The target is an HMA domain-containing protein from Gemmatimonadota, modelled with this sequence: MTQRSPAQPAVTQPASASRTVTLAVKGMTCAGCVLGTQKVLTRLPGVAKADVSYEKGTAVVTYDPAKVTVEQMIAAIKTLGYTASIVAPATG

The starting binder is a nanobody, numbered sequentially rather than by an antibody scheme: EVQLVESGGGLVEAGGSLRLSCVASGLTSDDYVMAWFRQVPGQEREFVSHIFWEFDGTYYADSVKGRFTISRDNAKNAMYLQMNELKPDDTAVYYCAAMEFTALGLTEAEEYAFWGQGTQVTVSS

Here is the predicted structure of the unmutated complex.
Amino acid sequence: MTQRSPAQPAVTQPASASRTVTLAVKGMTCAGCVLGTQKVLTRLPGVAKADVSYEKGTAVVTYDPAKVTVEQMIAAIKTLGYTASIVAPATG
Amino acid sequence: EVQLVESGGGLVEAGGSLRLSCVASGLTSDDYVMAWFRQVPGQEREFVSHIFWEFDGTYYADSVKGRFTISRDNAKNAMYLQMNELKPDDTAVYYCAAMEFTALGLTEAEEYAFWGQGTQVTVSS
């Protein structure tokens, strides 16, 4: 029996502290724009991962809500000359 | 240490154009944000535009958007501001500024660690 499955990662990022948000990002006019969007998001403290899709115009951000807000993510994207908004659920 | 030198200022008639240059030395990496600010005597420095040194990304104050274009040439360690459709209200000392890349505070002059000497732009009516 392996002993790895019950251990939390050595990094102190428990799963209950991580959340995911999808942002619609308008203004990315080239595939190279993905790098800037990813970097401004990952430089925010508390962002673990930012998956940016030029084709869909989205950023899927994994973050610690105790350290960063979605408003801060939107502001960071604005510094590139883009705009961002939360992708509303179908019922929203 | 980062050093910034502006050039290209001068006197121009309203509706005219100028191109400012900022030559940087001492950049230790591409991990910087470079910006233009301007100042009228007796007022705080006003944000004009910024550009990321490593990747695509530019931002403009509303008062200059559509008229000014920021650009860079990393091979020459230079940043430029093309100013078109100039108005008397654009009259100011223009400063080149730099800071290490961060995601927030990029329009706040107090966040910028390095500054040039400034170049005067005067737009006559």
């Amino acid at each position: 029996m392996t002993q790895r499955s019950p251990a939390q990662p050595a990094v102190t990022q428990p799963a209950s502290a991580s959340r995911t948000v999808t942002l619609a990002v308008k203004g990315m006019t080239c595939a190279g724009c993905v790098l800037g969007t990813q970097k401004v998001l990952t430089r925010l403290p508390g962002v673990a991962k930012a998956d940016v899709s030029y084709e869909k115009g989205t950023a899927v951000v994994t973050y610690d809500p105790a350290k960063v807000t979605v408003e801060q993510m939107i502001a960071a994207i604005k510094t590139l000359g883009y705009t961002a908004s939360i992708v509303a659920p179908a019922t929203g | 240490e980062v050093q910034l030198v502006e050039s290209g200022g001068g006197l121009v008639e309203a509706g005219g154009s100028l191109r400012l240059s900022c030559v940087a030395s001492g950049l230790t990496s591409d991990d910087y944000v470079m910006a233009w600010f301007r100042q009228v005597p007796g007022q705080e420095r006003e944000f004009v535009s910024h550009i990321f040194w490593e990747f695509d990304g530019t931002y403009y104050a509303d008062s200059v958007k559509g008229r000014f274009t920021i650009s860079r040439d990393n091979a020459k360690n230079a940043m430029y501001l093309q100013m078109n459709e100039l108005k008397p209200d654009d009259t100011a000392v223009y400063y080149c500024a730099a800071m290490e890349f961060t995601a927030l505070g990029l329009t706040e002059a107090e966040e910028y660690a390095f500054w040039g000497q400034g170049t005067q732009v005067t737009v006559s009516s």

All structures and effects on binding are predictions from computer-generated interfaces, not measurements.

The first variant carries Y59W in the binder's CDR2, and its predicted binding is weaker than that of the starting design. Y59 rests against target K78, whereas the tryptophan variant cannot be placed on the target with confidence. The larger ring may fit poorly at the end of this target helix, although there are no new contacts to confirm it. The starting design remains the running best.

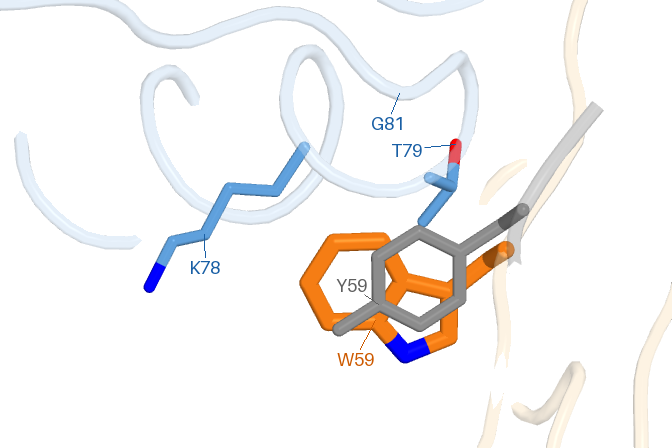
Binder mutation Y59W is shown with the old side chain in gray, the new one in orange and target K78, T79 and G81 in blue. Throughout, dashed lines are the polar contacts of just the one model drawn; the text follows the consensus of the predictions, so the two can differ.

F101Y, in CDR3, is disfavored by the calculation. F101 lies across target K39, V40 and R43, and its backbone forms a hydrogen bond to R43. With tyrosine, the model finds no reliable binding mode. Since the mutation adds only a hydroxyl, one possible cause is the cost of burying a polar group against valine and the hydrocarbon parts of lysine and arginine.

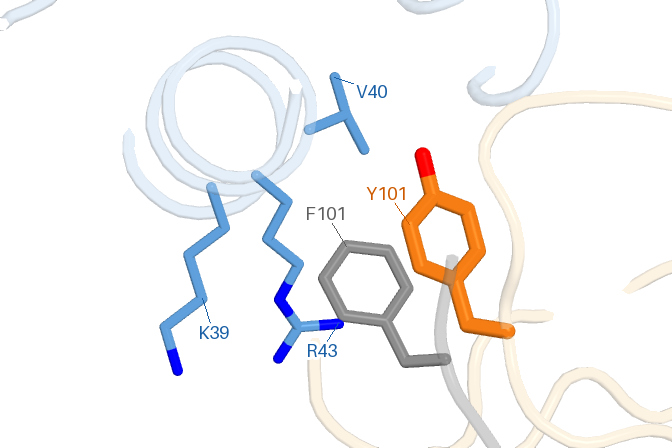
F101Y is shown beside target K39, V40 and R43.

E54Y, in CDR2, is predicted to be very harmful. E54 forms a salt bridge with target K39, and the variant has no dependable pose. Tyrosine both removes the negative charge and adds a bulky ring, and this variant alone cannot separate the two effects.

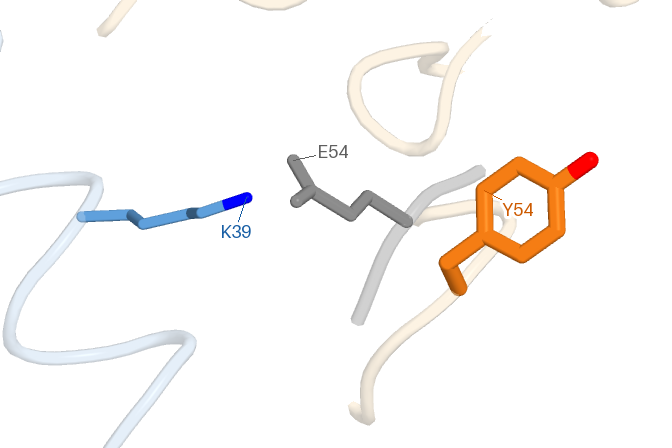
E54Y is shown beside target K39.

With Y59I in CDR2, the modelled interaction gets stronger. The binder side chain trades its contact with target K78 for one with T79. Elsewhere, binder F55 gains a contact with target V40, and binder L104 reaches target Q72 and A76. The salt bridge from binder D31 to target R43 is lost, as is the backbone hydrogen bond from binder T58 to target G81. The smaller, nonpolar side chain may let the loops settle against the target helices, with the added packing outweighing the lost polar contacts. This variant becomes the running best.

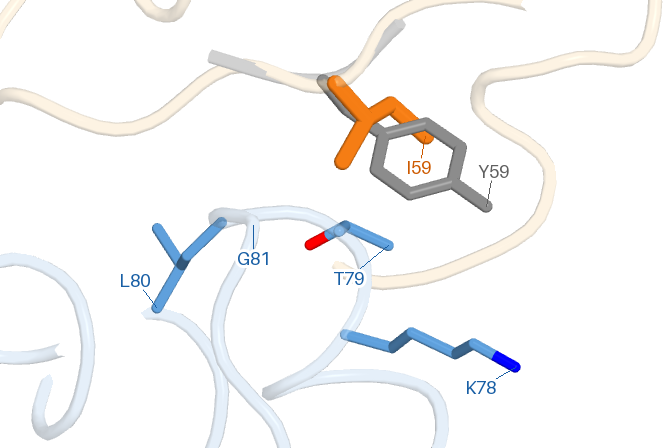
Y59I is shown with target K78, T79, L80 and G81.

D56P, also in CDR2, is predicted to be helpful. D56 only grazes target L80, while the proline sits against target G32. Glycine leaves the helix backbone exposed, offering a surface that plausibly suits a compact nonpolar ring better than a carboxylate. Proline may also hold the binder loop in a useful shape. The mutation is carried forward alongside Y59I.

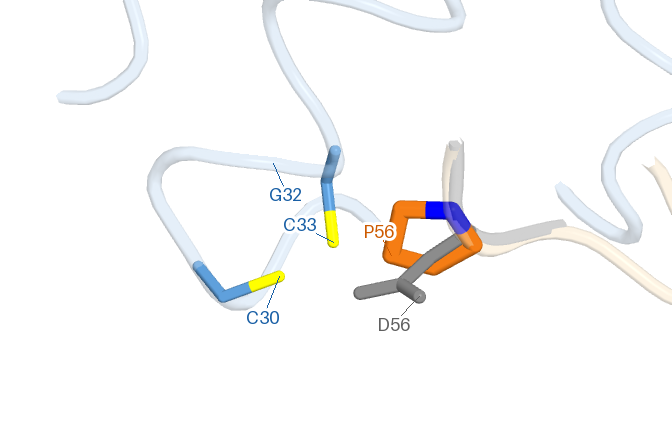
D56P is shown with target C30, G32 and C33.

L104A, in CDR3, makes predicted binding much weaker. In the running best, L104 fits among target L44, Q72, A75 and A76, whereas alanine keeps no consistent contact. Binder A103 also loses its contact with target R43. The return of the salt bridge from binder D31 to R43 and a new contact from binder E54 to target L35 do not compensate. Alanine is probably too short to fill this largely nonpolar patch.

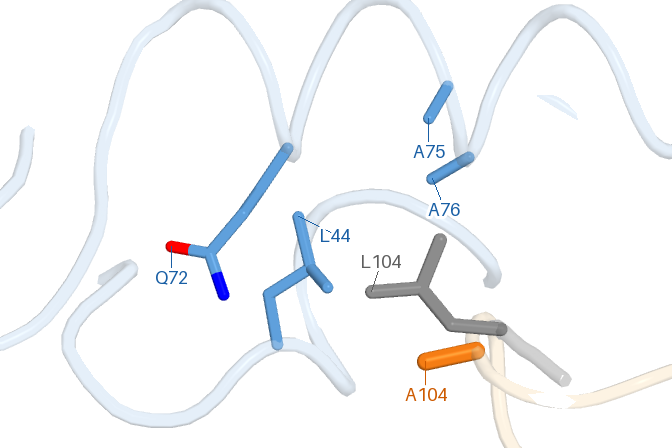
L104A is shown with target L44, Q72, A75 and A76.

L104M, at the same position, is strongly disfavored by the calculation. Methionine merely brushes target L44 and P45 and gives up leucine's contacts with Q72, A75 and A76. Binder F52 loses target V40 and binder A103 loses target R43, although binder D31 again pairs with R43. Together with the alanine result, this suggests that the patch needs leucine's branched shape as well as its hydrophobicity. L104 is retained.

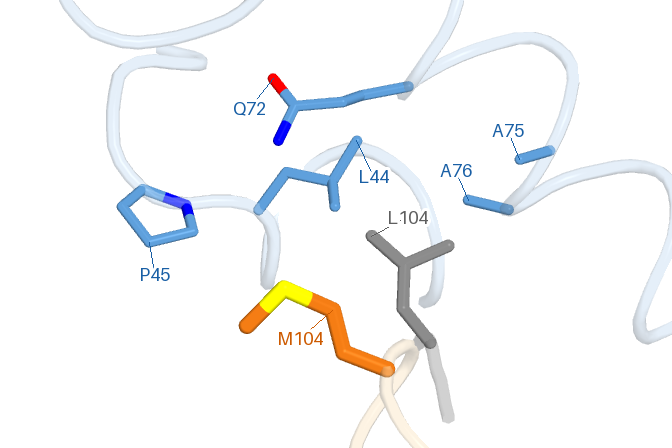
L104M is shown with target L44, P45, Q72, A75 and A76.

The next variant combines I59F in CDR2 with M99R and T102N in CDR3, and predicted binding is stronger. F59 touches both target K78 and T79, where isoleucine reaches only T79. Binder position 99 has no stable target contact as either methionine or arginine, and position 102 only skims target R43 before and after. Binder T58 recovers its backbone hydrogen bond with target G81, while binder F101 loses its backbone hydrogen bond to R43. The broader reach of F59 is a plausible contributor, but no mutation is tested alone and none can take the credit. All three enter the running best.

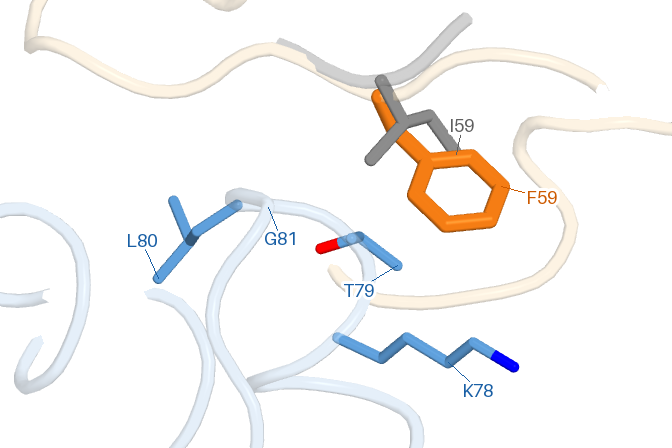
I59F is shown with target K78, T79, L80 and G81.

M34L, in CDR1, is predicted to be harmful. Neither side chain makes a lasting contact with the target, so the contacts do not explain the result. An indirect effect on how the nanobody supports its loops is possible, and M34 is kept.

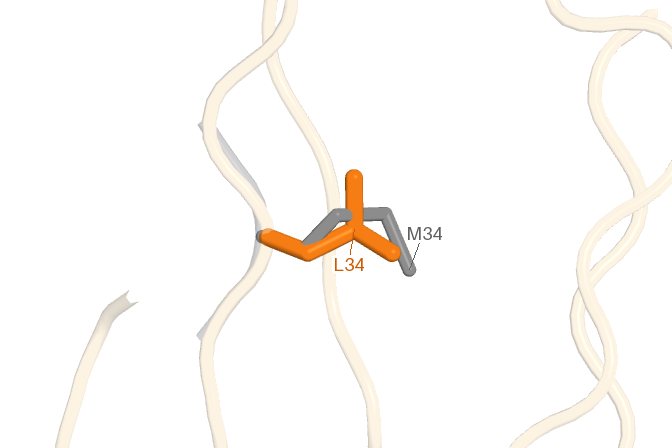
M34L is shown with no target residue near enough to be drawn.

E54G, in CDR2, leaves predicted binding about the same. E54 lies along target K39 and forms a salt bridge with it, and glycine keeps neither interaction. The pairing therefore seems to add little, as is common when the attraction between two charges is offset by their loss of contact with water. The running best is unchanged.

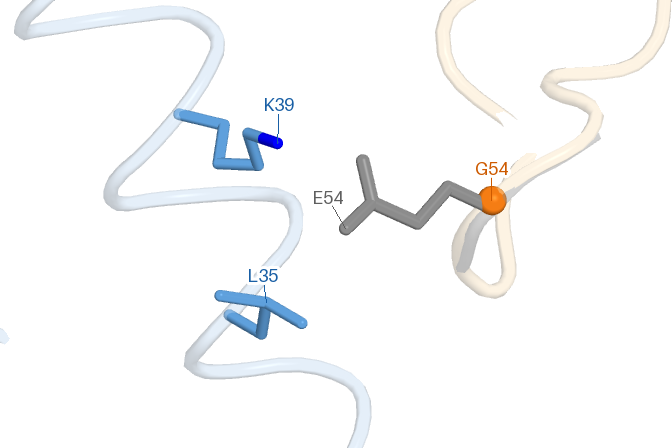
E54G is shown with target L35 and K39.

E54A is predicted to be harmless, with no clear gain either. Like glycine, alanine gives up the interactions with target K39 and forms no steady replacement. Because both small residues are tolerated, the earlier penalty for E54Y more likely reflects the bulky ring than the missing charge, although that mutation was made in the starting design. E54 stays in the running best.

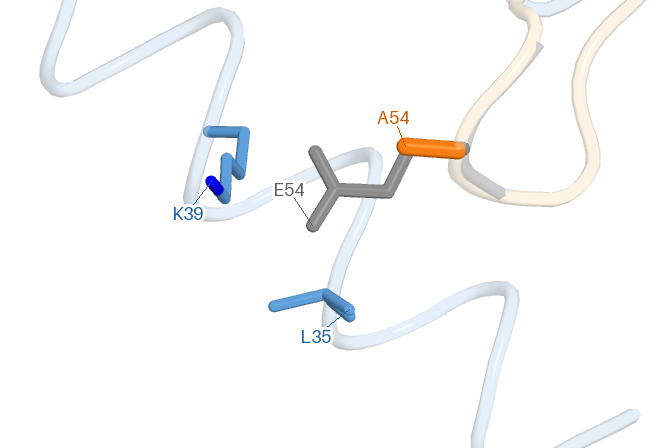
E54A is shown with target L35 and K39.

With P56G in CDR2, the modelled interaction gets much weaker. In the running best, P56 nestles against target C30 and G32, but the glycine variant yields no trustworthy pose. Glycine removes the ring that makes those contacts and also frees the backbone. Proline's advantage over both aspartate and glycine may thus come from packing, loop rigidity or both.

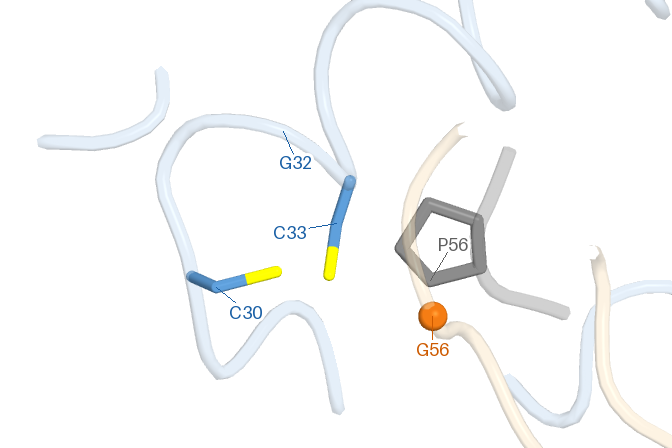
P56G is shown with target C30, G32 and C33.

The combination of H50N and F55E in CDR2 with L106S in CDR3 is strongly disfavored. In the running best, binder H50 touches target T79 and forms a hydrogen bond to its backbone, binder L106 also leans on T79, and binder F55 covers target G36, K39 and L80. The variant cannot be positioned reliably. Placing smaller polar or charged side chains at these sites probably strips packing from both target helices, but the share due to each mutation is unknown.

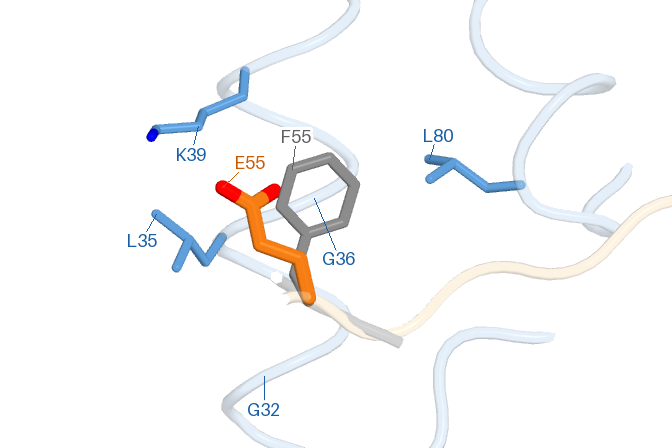
F55E is shown with target G32, L35, G36, K39 and L80, with the variant laid onto the earlier design's pose.

F59W in CDR2, made together with F101W and L104Y in CDR3, gives much weaker predicted binding. The original residues occupy three target patches: F59 at K78 and T79, F101 at K39, V40 and R43, and L104 at L44, Q72, A75 and A76. All three replacements are larger, and the model settles on no convincing complex. Crowding is a reasonable inference, consistent with the earlier Y59W result, but it cannot be assigned to one site.

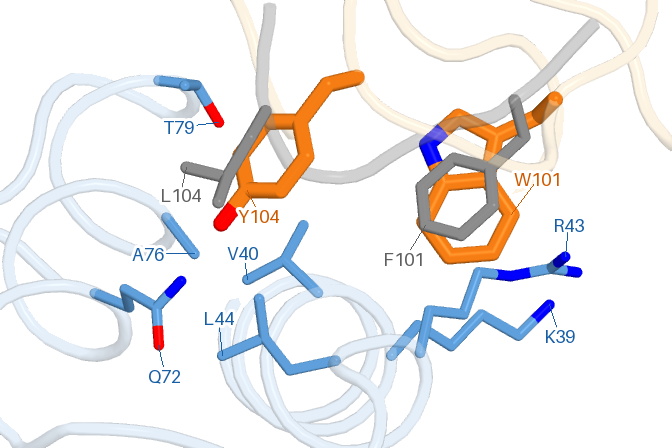
F101W and L104Y are shown with target K39, V40, R43, L44, Q72, A76 and T79.

F55L, in CDR2, is predicted to be very harmful. Leucine keeps the contacts with target G36 and K39 but no longer reaches L80. The salt bridge from binder E54 to K39 and the contact from binder A103 to target R43 also disappear, while binder D31 pairs with R43. Since the E54 salt bridge appears dispensable, the likelier cause is the loss of a flat ring broad enough to span both target helices. F55 is retained.

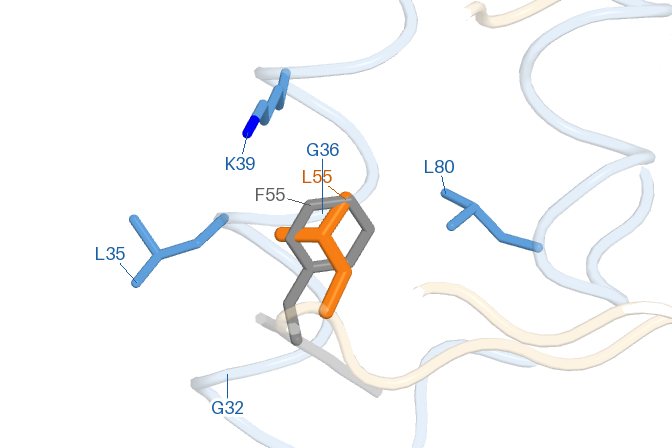
F55L is shown with target G32, L35, G36, K39 and L80.

When E54D, P56D and F59Y are combined in CDR2, the modelled interaction gets much weaker. D54 preserves the salt bridge with target K39 but not the packing against it, and Y59 still meets target K78 and T79. D56 makes only glancing contact with target C30, L80 and Y82, in place of proline's close fit at C30 and G32. Binder T58 loses its backbone hydrogen bond with target L80, and target R43 loses binder A103 while gaining a salt bridge with binder D31. The other results at position 56 point to the loss of proline, although the two accompanying mutations may contribute.

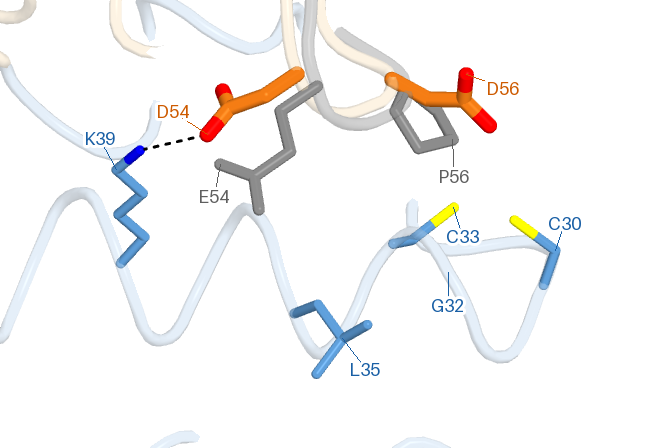
P56D and E54D are shown with target C30, G32, C33, L35 and K39.

A variant with F55R and F59W in CDR2 and F101Q in CDR3 is strongly disfavored by the calculation. It replaces three phenylalanines that together contact target G36, K39, V40, R43, K78, T79 and L80, and its placement on the target is uncertain. Arginine would bring a positive charge near K39, glutamine would offer less nonpolar surface, and tryptophan may be too large. Any of these could account for the outcome, and none of the mutations is kept.

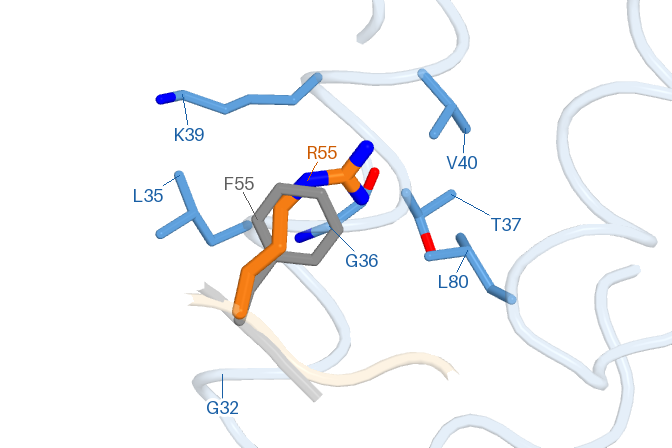
F55R is shown with target G32, L35, G36, T37, K39, V40 and L80, with the variant superimposed on the earlier design's pose.

The overall best design differs from the start by D56P, Y59F, M99R and T102N. Its predicted binding is much stronger than that of the starting design, and its interface is modelled with confidence. Its sequence is: EVQLVESGGGLVEAGGSLRLSCVASGLTSDDYVMAWFRQVPGQEREFVSHIFWEFPGTFYADSVKGRFTISRDNAKNAMYLQMNELKPDDTAVYYCAAREFNALGLTEAEEYAFWGQGTQVTVSS

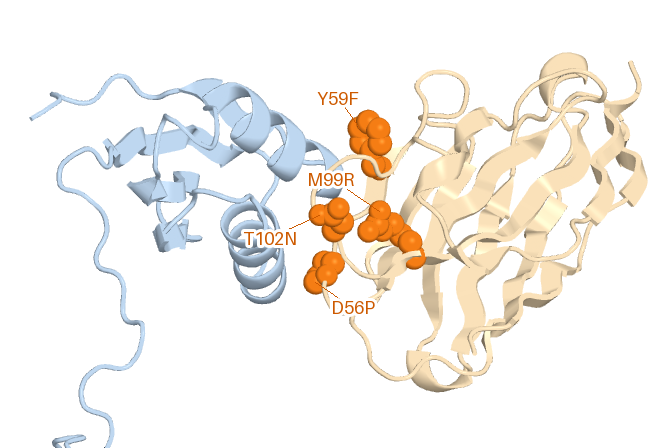
The final complex is shown with the target in pale blue, the binder in pale orange and the side chains that differ from the start as orange spheres.

For this target, the predictions favor a binder that covers two helices with closely fitted, mostly nonpolar side chains from CDR2 and CDR3. The clearest preferences are for proline at binder position 56 against target C30 and G32, phenylalanine at 55 spanning target G36, K39 and L80, and leucine at 104 among target L44, Q72, A75 and A76. Phenylalanine is preferred to tyrosine at 101, over target K39, V40 and R43. At 59, beside target K78 and T79, isoleucine is favored over tyrosine, and phenylalanine is favored in combination with R99 and N102. Binder H50, F52, T58, A103 and L106 complete the modelled surface around target V40, R43 and T79 to G81, although none is tested alone.

Salt bridges appear to matter less. Binder E54 can give way to a small neutral residue, and binder D31, which pairs with target K39 in the final model, pairs with R43 in several disfavored variants without rescuing them. The predictions argue against tyrosine at 54, tryptophan at 59, aspartate or glycine at 56 and leucine in place of M34, and against shortening or reshaping the side chains at 55 and 104, even when the replacement is also hydrophobic.